# Designing a minibinder against thioredoxin domain-containing protein 17

The target is thioredoxin domain-containing protein 17 from Trichoplax.

Target sequence: MARLAVVGLKELLQVIAENKSRYTTIFVKYYGDYDDHGLSWCPDCVKAEPIIDKIFSELKDNVLLVSCAVGDRPKWKDQENEFRKHEIIQLKSIPTLIEWGTVRYFT

Starting binder sequence: NKLMKMMKEMERLAEAGDDEKLEAKMRAFAQAAAEIAEEEGLEASPRIEEDENGKASALTFEGPLPGESDEPRKFRVDKNEYKAKRNQ

This is the structural model for those sequences.
């Protein structure tokens, strides 16, 4: 399996489009931006990291995990955040783990 | 030239083998590049490759650097390439 990290919606959509024919399954992890010390401002995202890492360490080679930063705390709390407003994503909370192209959510 | 300073610092940290500071700088660069690209309407593409433990191992960037040349730039820092010194 492979892991990528991107920042923002435009990059997320581009990476998915570029990789959808190469992987059977693409998961997206949405999280809050990292600070200068390598920690997300979102405490729940920090707690979820080792759990998500363990789950994905056991997956096969045909899986891609894309970790997508959705903004710093002010950007995330803004109801006009592009991930909250997106017609399909309609992100309600972070951290959120989903399989792209389905309505399957993992918490 | 904020992004250029970050690029040079990433190379320095990679040469020094400071994996923790390198990872933090890679993520800071990707966040800064995405913000500047959005503000200026540019098509910049920062990507971070992560190892199996979720740690950043390589950063790639393609796109125009704000305030620099109008030509797209390709930039890559790969922690393992610096460690091994075997790759091109």

All structures and binding effects described here come from computational prediction rather than measurement.

## Q31K/A34L/E50R

How does the binder respond to Q31K/A34L/E50R? Computed binding goes down sharply. In the starting binder, Q31 touches target D33 and hydrogen-bonds to the backbone of target Y34, A34 rests against target V7, and E50 makes a salt bridge and a backbone hydrogen bond with target R3. The mutant cannot be placed reliably. An arginine facing R3 may be repelled, but any of the swaps could contribute.

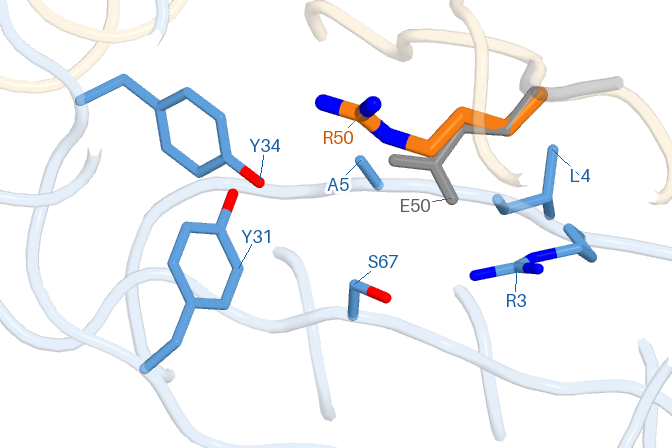
E50R overlaid on the parent pose near target R3 and A5, with the old side chain gray, the new one orange and target residues blue. Throughout, dashed lines are the polar contacts of just the one model drawn; the description keeps to bonds found in a majority of the models.

## A44N/G54Y

What follows from A44N/G54Y? The calculation strongly disfavors it. Both are binder loop positions: A44 grazes target E11, and G54 grazes target R3 and D53. The mutant has no dependable pose, perhaps because one or both loops need a small residue.

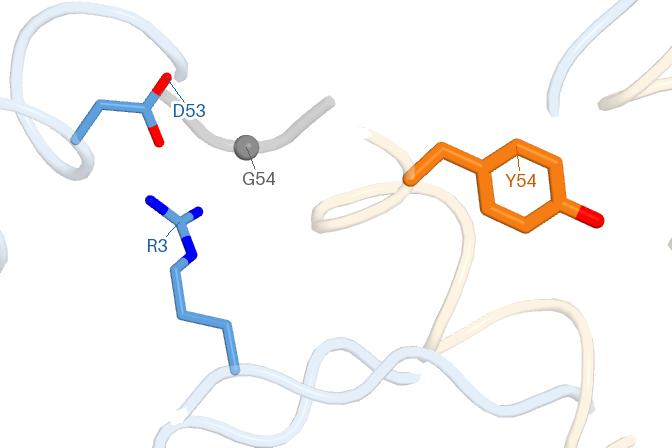
G54Y overlaid on the parent pose beside target R3 and D53.

## G54W

What does G54W do alone? It is predicted to bind far worse. The glycine's light contact with target R3 and D53 gives way to an uncertain placement of the whole binder. This loop probably needs glycine's backbone freedom or lacks room for a ring.

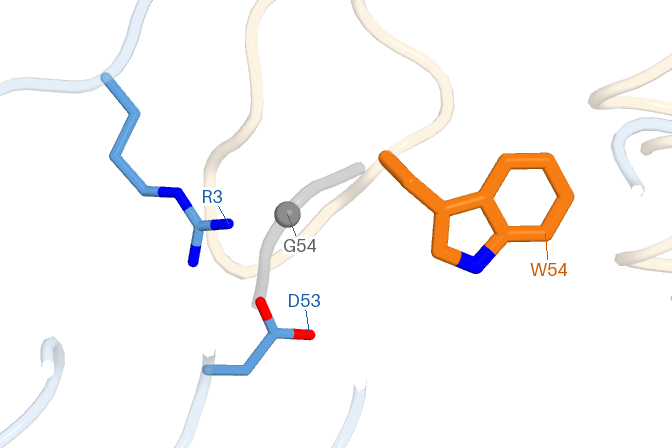
G54W superimposed on the parent pose near target R3 and D53.

## A28N/E35K

How does A28N/E35K fare? The modelled interface improves, and this mutant becomes the parent sequence for the next swaps. On the binder's second helix, A28 has no lasting target contact, whereas N28 hydrogen-bonds to the backbone of target D35. E35K gives up a faint contact with target K75. The amide's new bond is a plausible source of the gain, although the swaps are not tested separately.

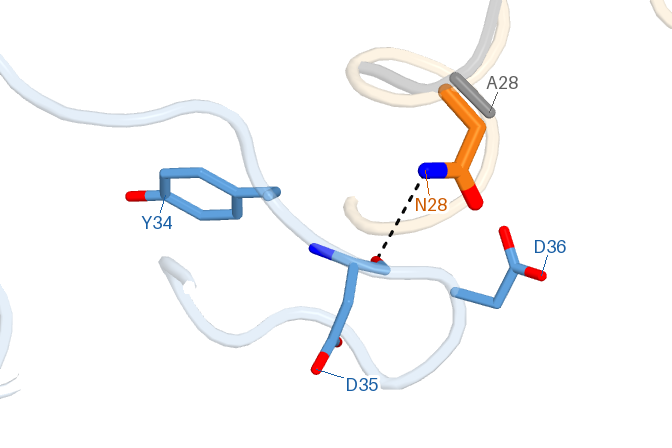
A28N beside target Y34, D35 and D36.

## R27F/D51F

What comes of R27F/D51F? Computed binding goes down. Binder F27 keeps the arginine's contact with target Y34 and adds target A5. In the loop, F51 lies against target R3 and L4, where D51 only brushes R3. The added packing does not explain the decline, though losing either charge might.

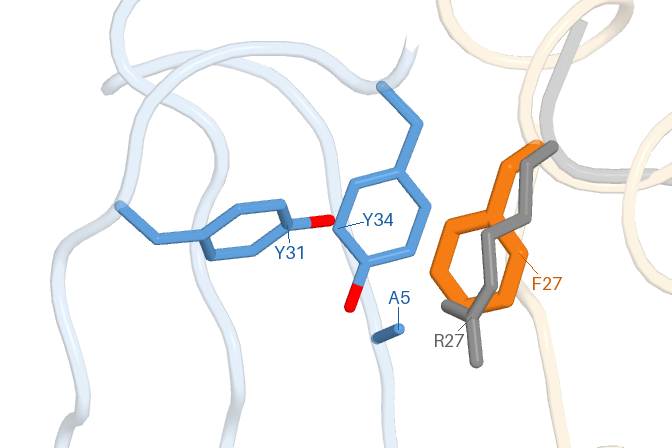
R27F with target A5, Y31 and Y34.

## N28Q/R47V

Where does N28Q/R47V lead? Predicted binding is about the same, so the parent sequence stays. Binder Q28 loses the hydrogen bond to target D35 and just reaches D36. On the binder's first strand, V47 trades the arginine's salt bridge with target E18 for packing against target L4 and V6, while keeping V15. Binder E43 also gains packing against target K10. Nonpolar gains may offset polar losses.

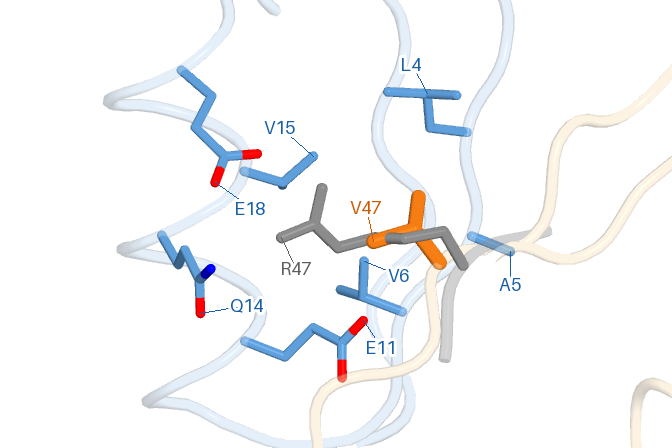
R47V among target L4, V6, V15 and E18.

## R27L/S45L/E50Q

What happens with R27L/S45L/E50Q? The modelled interface deteriorates badly, and the binder shifts. Its residue 27 leaves target Y34 for E87 and I88, and residue 50 leaves target R3 and A5 for I88 and W100. Binder L45 loses the serine's light touch on target E11 and Q14, and binder E43 loses its salt bridge to target K10. Together, the swaps appear to remove support for the original pose.

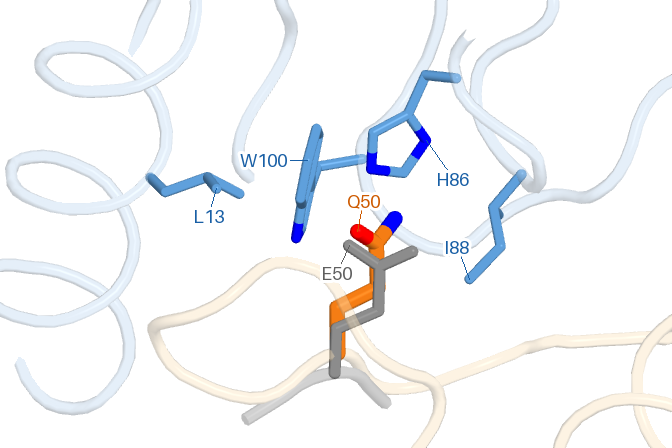
E50Q near target I88 and W100, with the parent binder overlaid on the new pose.

## A24I/P46A/I48M

What is the effect of A24I/P46A/I48M? The calculation favors it, and all three swaps enter the parent sequence. On the second helix, binder A24 has no persistent target contact, but the larger I24 reaches the target loop at D36, H37 and G38. Binder residue 46 still skims target E11, and M48 keeps the isoleucine's packing and backbone hydrogen bond with target A5. The new loop contact may help, though this mutant does not isolate it.

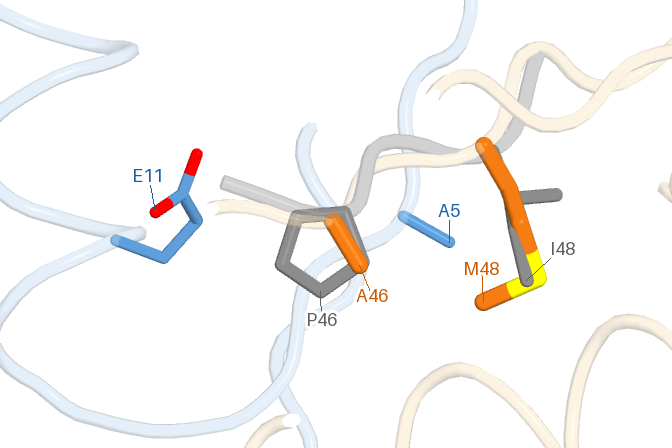
I48M and P46A with target A5 and E11.

## E50K

How does the charge reversal E50K play out? The mutant is predicted to bind worse. Binder K50 keeps the backbone hydrogen bond to target R3, but loses the salt bridge with it and the packing on target A5. It also brings a positive charge near target K29. A new salt bridge from binder R27 to target E49 does not make up the difference, suggesting that the basic patch around position 50 prefers an acidic partner.

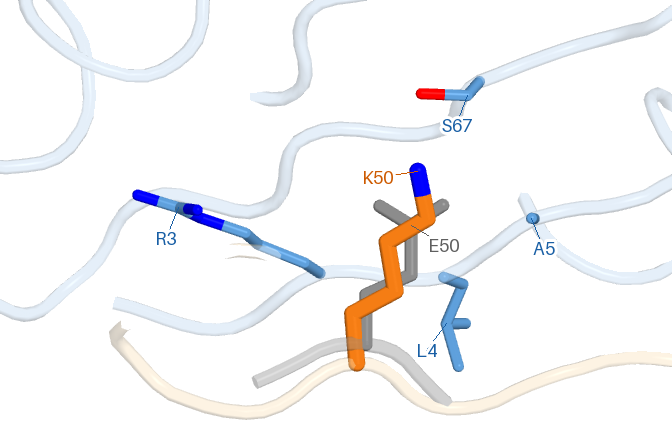
E50K near target R3, L4, A5 and S67.

## D70E

What does D70E change? Computed binding holds level, and the swap is not kept. Neither acid makes sustained target contact from this binder loop, which probably explains why the extra length matters little.

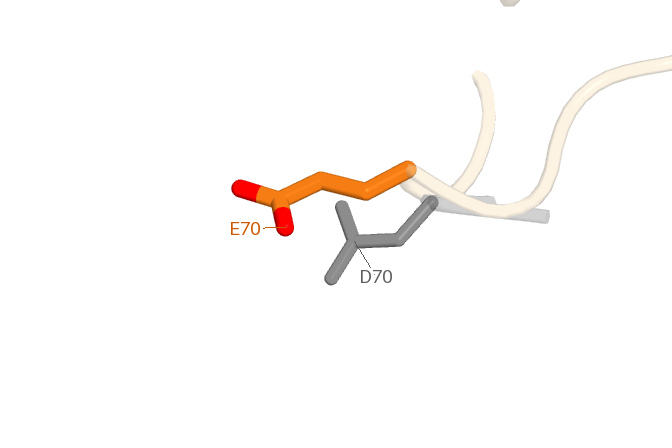
D70E, with no target residue close enough to show.

## S45G/E52Q

How does S45G/E52Q compare with the parent sequence? The calculation rates them about equally, and the parent stays. Binder G45 lacks the serine's hydrogen bond to target E11, while Q52 gains a backbone hydrogen bond with target R3, which E52 only brushes. These changes may cancel, or both may be minor.

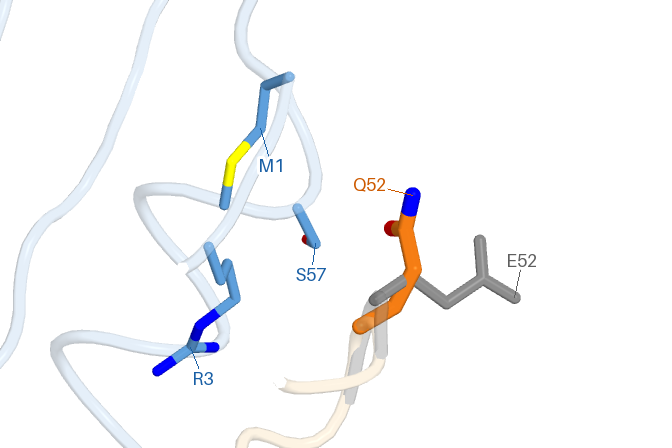
E52Q beside target M1, R3 and S57.

## M48N/E50Q/D51L

What results from M48N/E50Q/D51L? Computed binding drops steeply, and no convincing pose emerges. In the parent, binder M48 and E50 pair with the backbones of target A5 and R3, while D51 hardly reaches R3. Losing the nonpolar side chain at 48 and the charge at 50 could undermine that strand pairing.

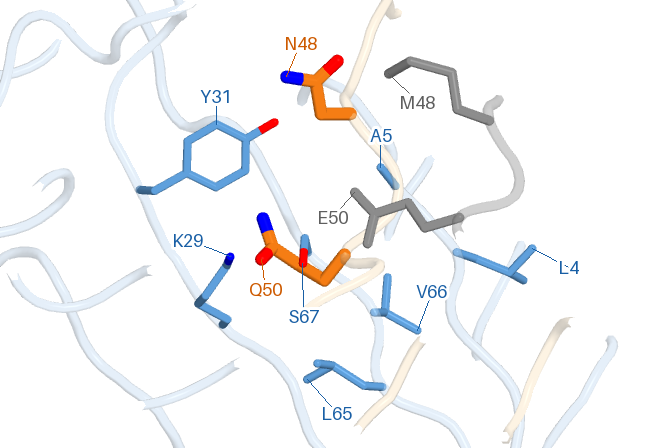
E50Q and M48N overlaid on the parent pose near target L4, A5 and K29.

## I24H/N28K/E49W

How is I24H/N28K/E49W received? The modelled interface deteriorates. Binder H24 touches target D36 but loses H37 and G38. Binder K28 turns a marginal contact into a salt bridge with D36, and W49 rests on target L4 as the glutamate does. Reduced packing on the target loop may outweigh the new charge pair.

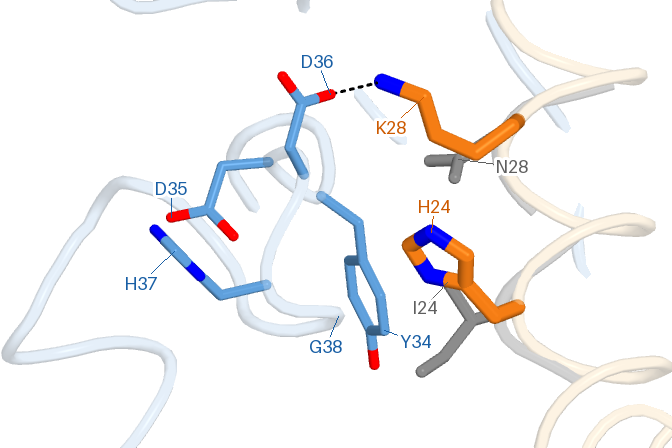
I24H and N28K beside target D36, H37 and G38.

## E52D

What does shortening a side chain with E52D do? Predicted binding is essentially unchanged, and the parent sequence is retained. Binder E52 grazes target R3 and S57, and D52 grazes only R3, so there seems little to lose.

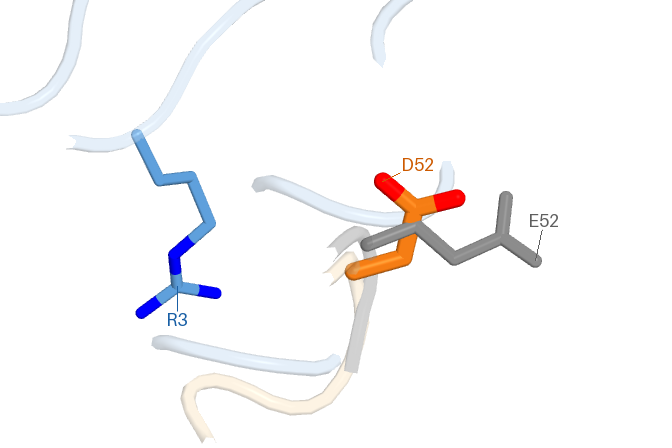
E52D next to target R3.

## I24Q/A46G/E50R

How does I24Q/A46G/E50R turn out? It is heavily disfavored by the calculation, with no reliable placement. The swaps replace the nonpolar side chain against target D36, H37 and G38, put a flexible glycine in the strand near target E11, and reverse the charge facing target R3. The reversal is a reasonable suspect given E50K, but the others may add to the loss.

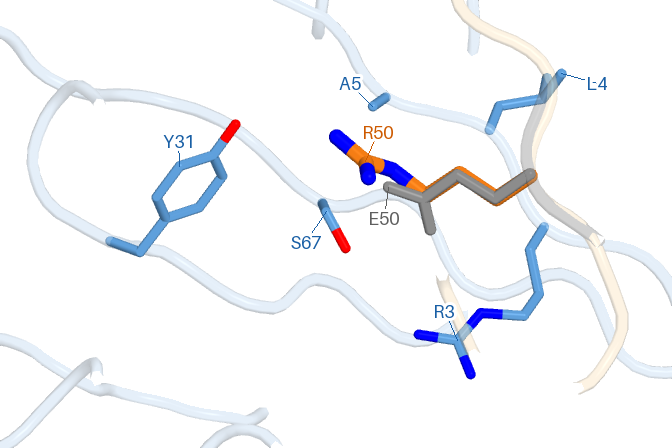
E50R superimposed on the parent pose near target R3, L4 and A5.

## M48F

What does the aromatic swap M48F bring? The mutant is predicted to bind much worse. Binder F48 retains the methionine's packing and backbone hydrogen bond with target A5, and binder R27 gains a hydrogen bond to target Y31. These contacts do not account for the drop; the rigid ring may fit the space poorly.

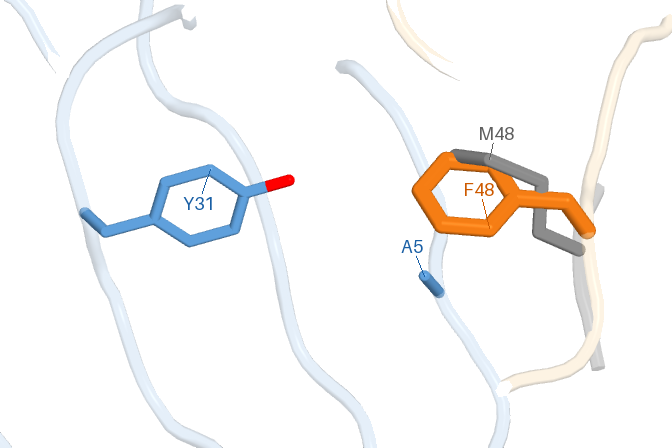
M48F with target A5 and Y31.

## E50D/D51A/E52I

What about E50D/D51A/E52I? Computed binding falls a long way, and the binder's position becomes uncertain. Binder D51 and E52 are peripheral in the parent, whereas E50 engages target R3 and A5. Aspartate keeps the charge at 50 but may lack the reach, although removing the neighboring acids could also matter.

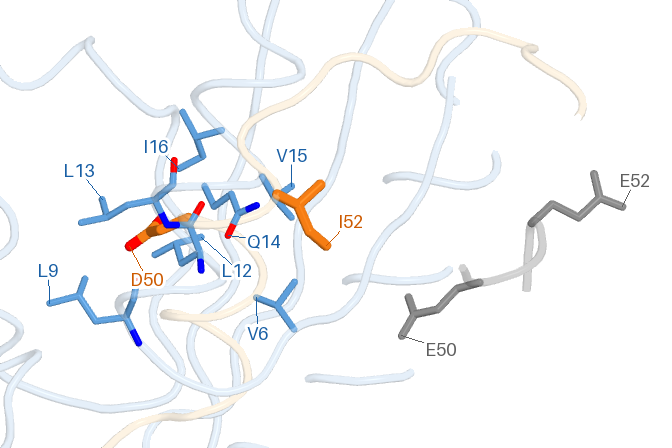
E50D and E52I overlaid on the parent pose, with target V6, L9, L12 and L13.

## M48I

What happens when M48I restores the starting residue? Computed binding goes up, and the swap is kept. Both side chains lie against target A5 with the same backbone hydrogen bond, and binder E50 loses its packing on A5, so the contacts do not explain the gain. Isoleucine's branching near the backbone may steady the strand. The result also suggests that A24I/P46A/I48M owes its advantage to A24I, P46A or both.

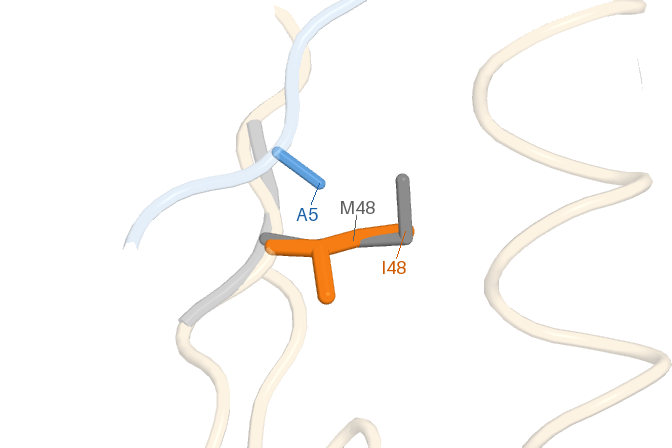
M48I against target A5.

## The design carrying A24I/A28N/E35K/P46A

The M48I mutant is the best design overall and differs from the start by A24I/A28N/E35K/P46A. It is predicted to bind far better than the starting binder, with a confidently modelled interface.

Final binder sequence: NKLMKMMKEMERLAEAGDDEKLEIKMRNFAQAAAKIAEEEGLEASARIEEDENGKASALTFEGPLPGESDEPRKFRVDKNEYKAKRNQ

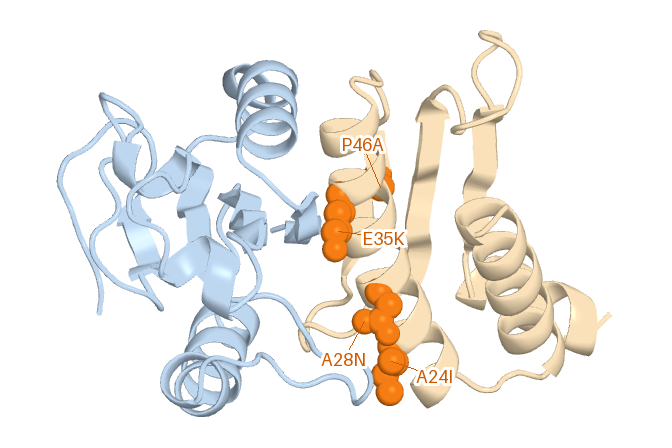
The final complex, with the target pale blue, the binder pale orange and side chains that differ from the start as orange spheres.

## What this target wants from a binder

The predictions favor a binder strand that pairs with the backbones of target R3 and A5. Binder position 48 does best with isoleucine, ahead of methionine and far ahead of phenylalanine. Position 50 favors glutamate, which forms a salt bridge with target R3, while binder E49 covers target L4.

Along the binder's second helix, the favored design sets nonpolar I24 against target H37 and G38, R27 against target Y34, and small A34 against target V7. The amides of binder N28 and Q31 bond to the backbones of target D35 and Y34. Further salt bridges join binder E38 to target K75, binder E43 to target K10, and binder R47 to target E11 and E18. Valine at 47 is tolerated alongside N28Q, as are conservative swaps at binder positions 52 and 70.

The predictions argue against a positive charge at binder position 50 and aromatic rings at 48 or 54. Every mutant that replaces E50 is disfavored, and extra packing alone does not guarantee better computed binding.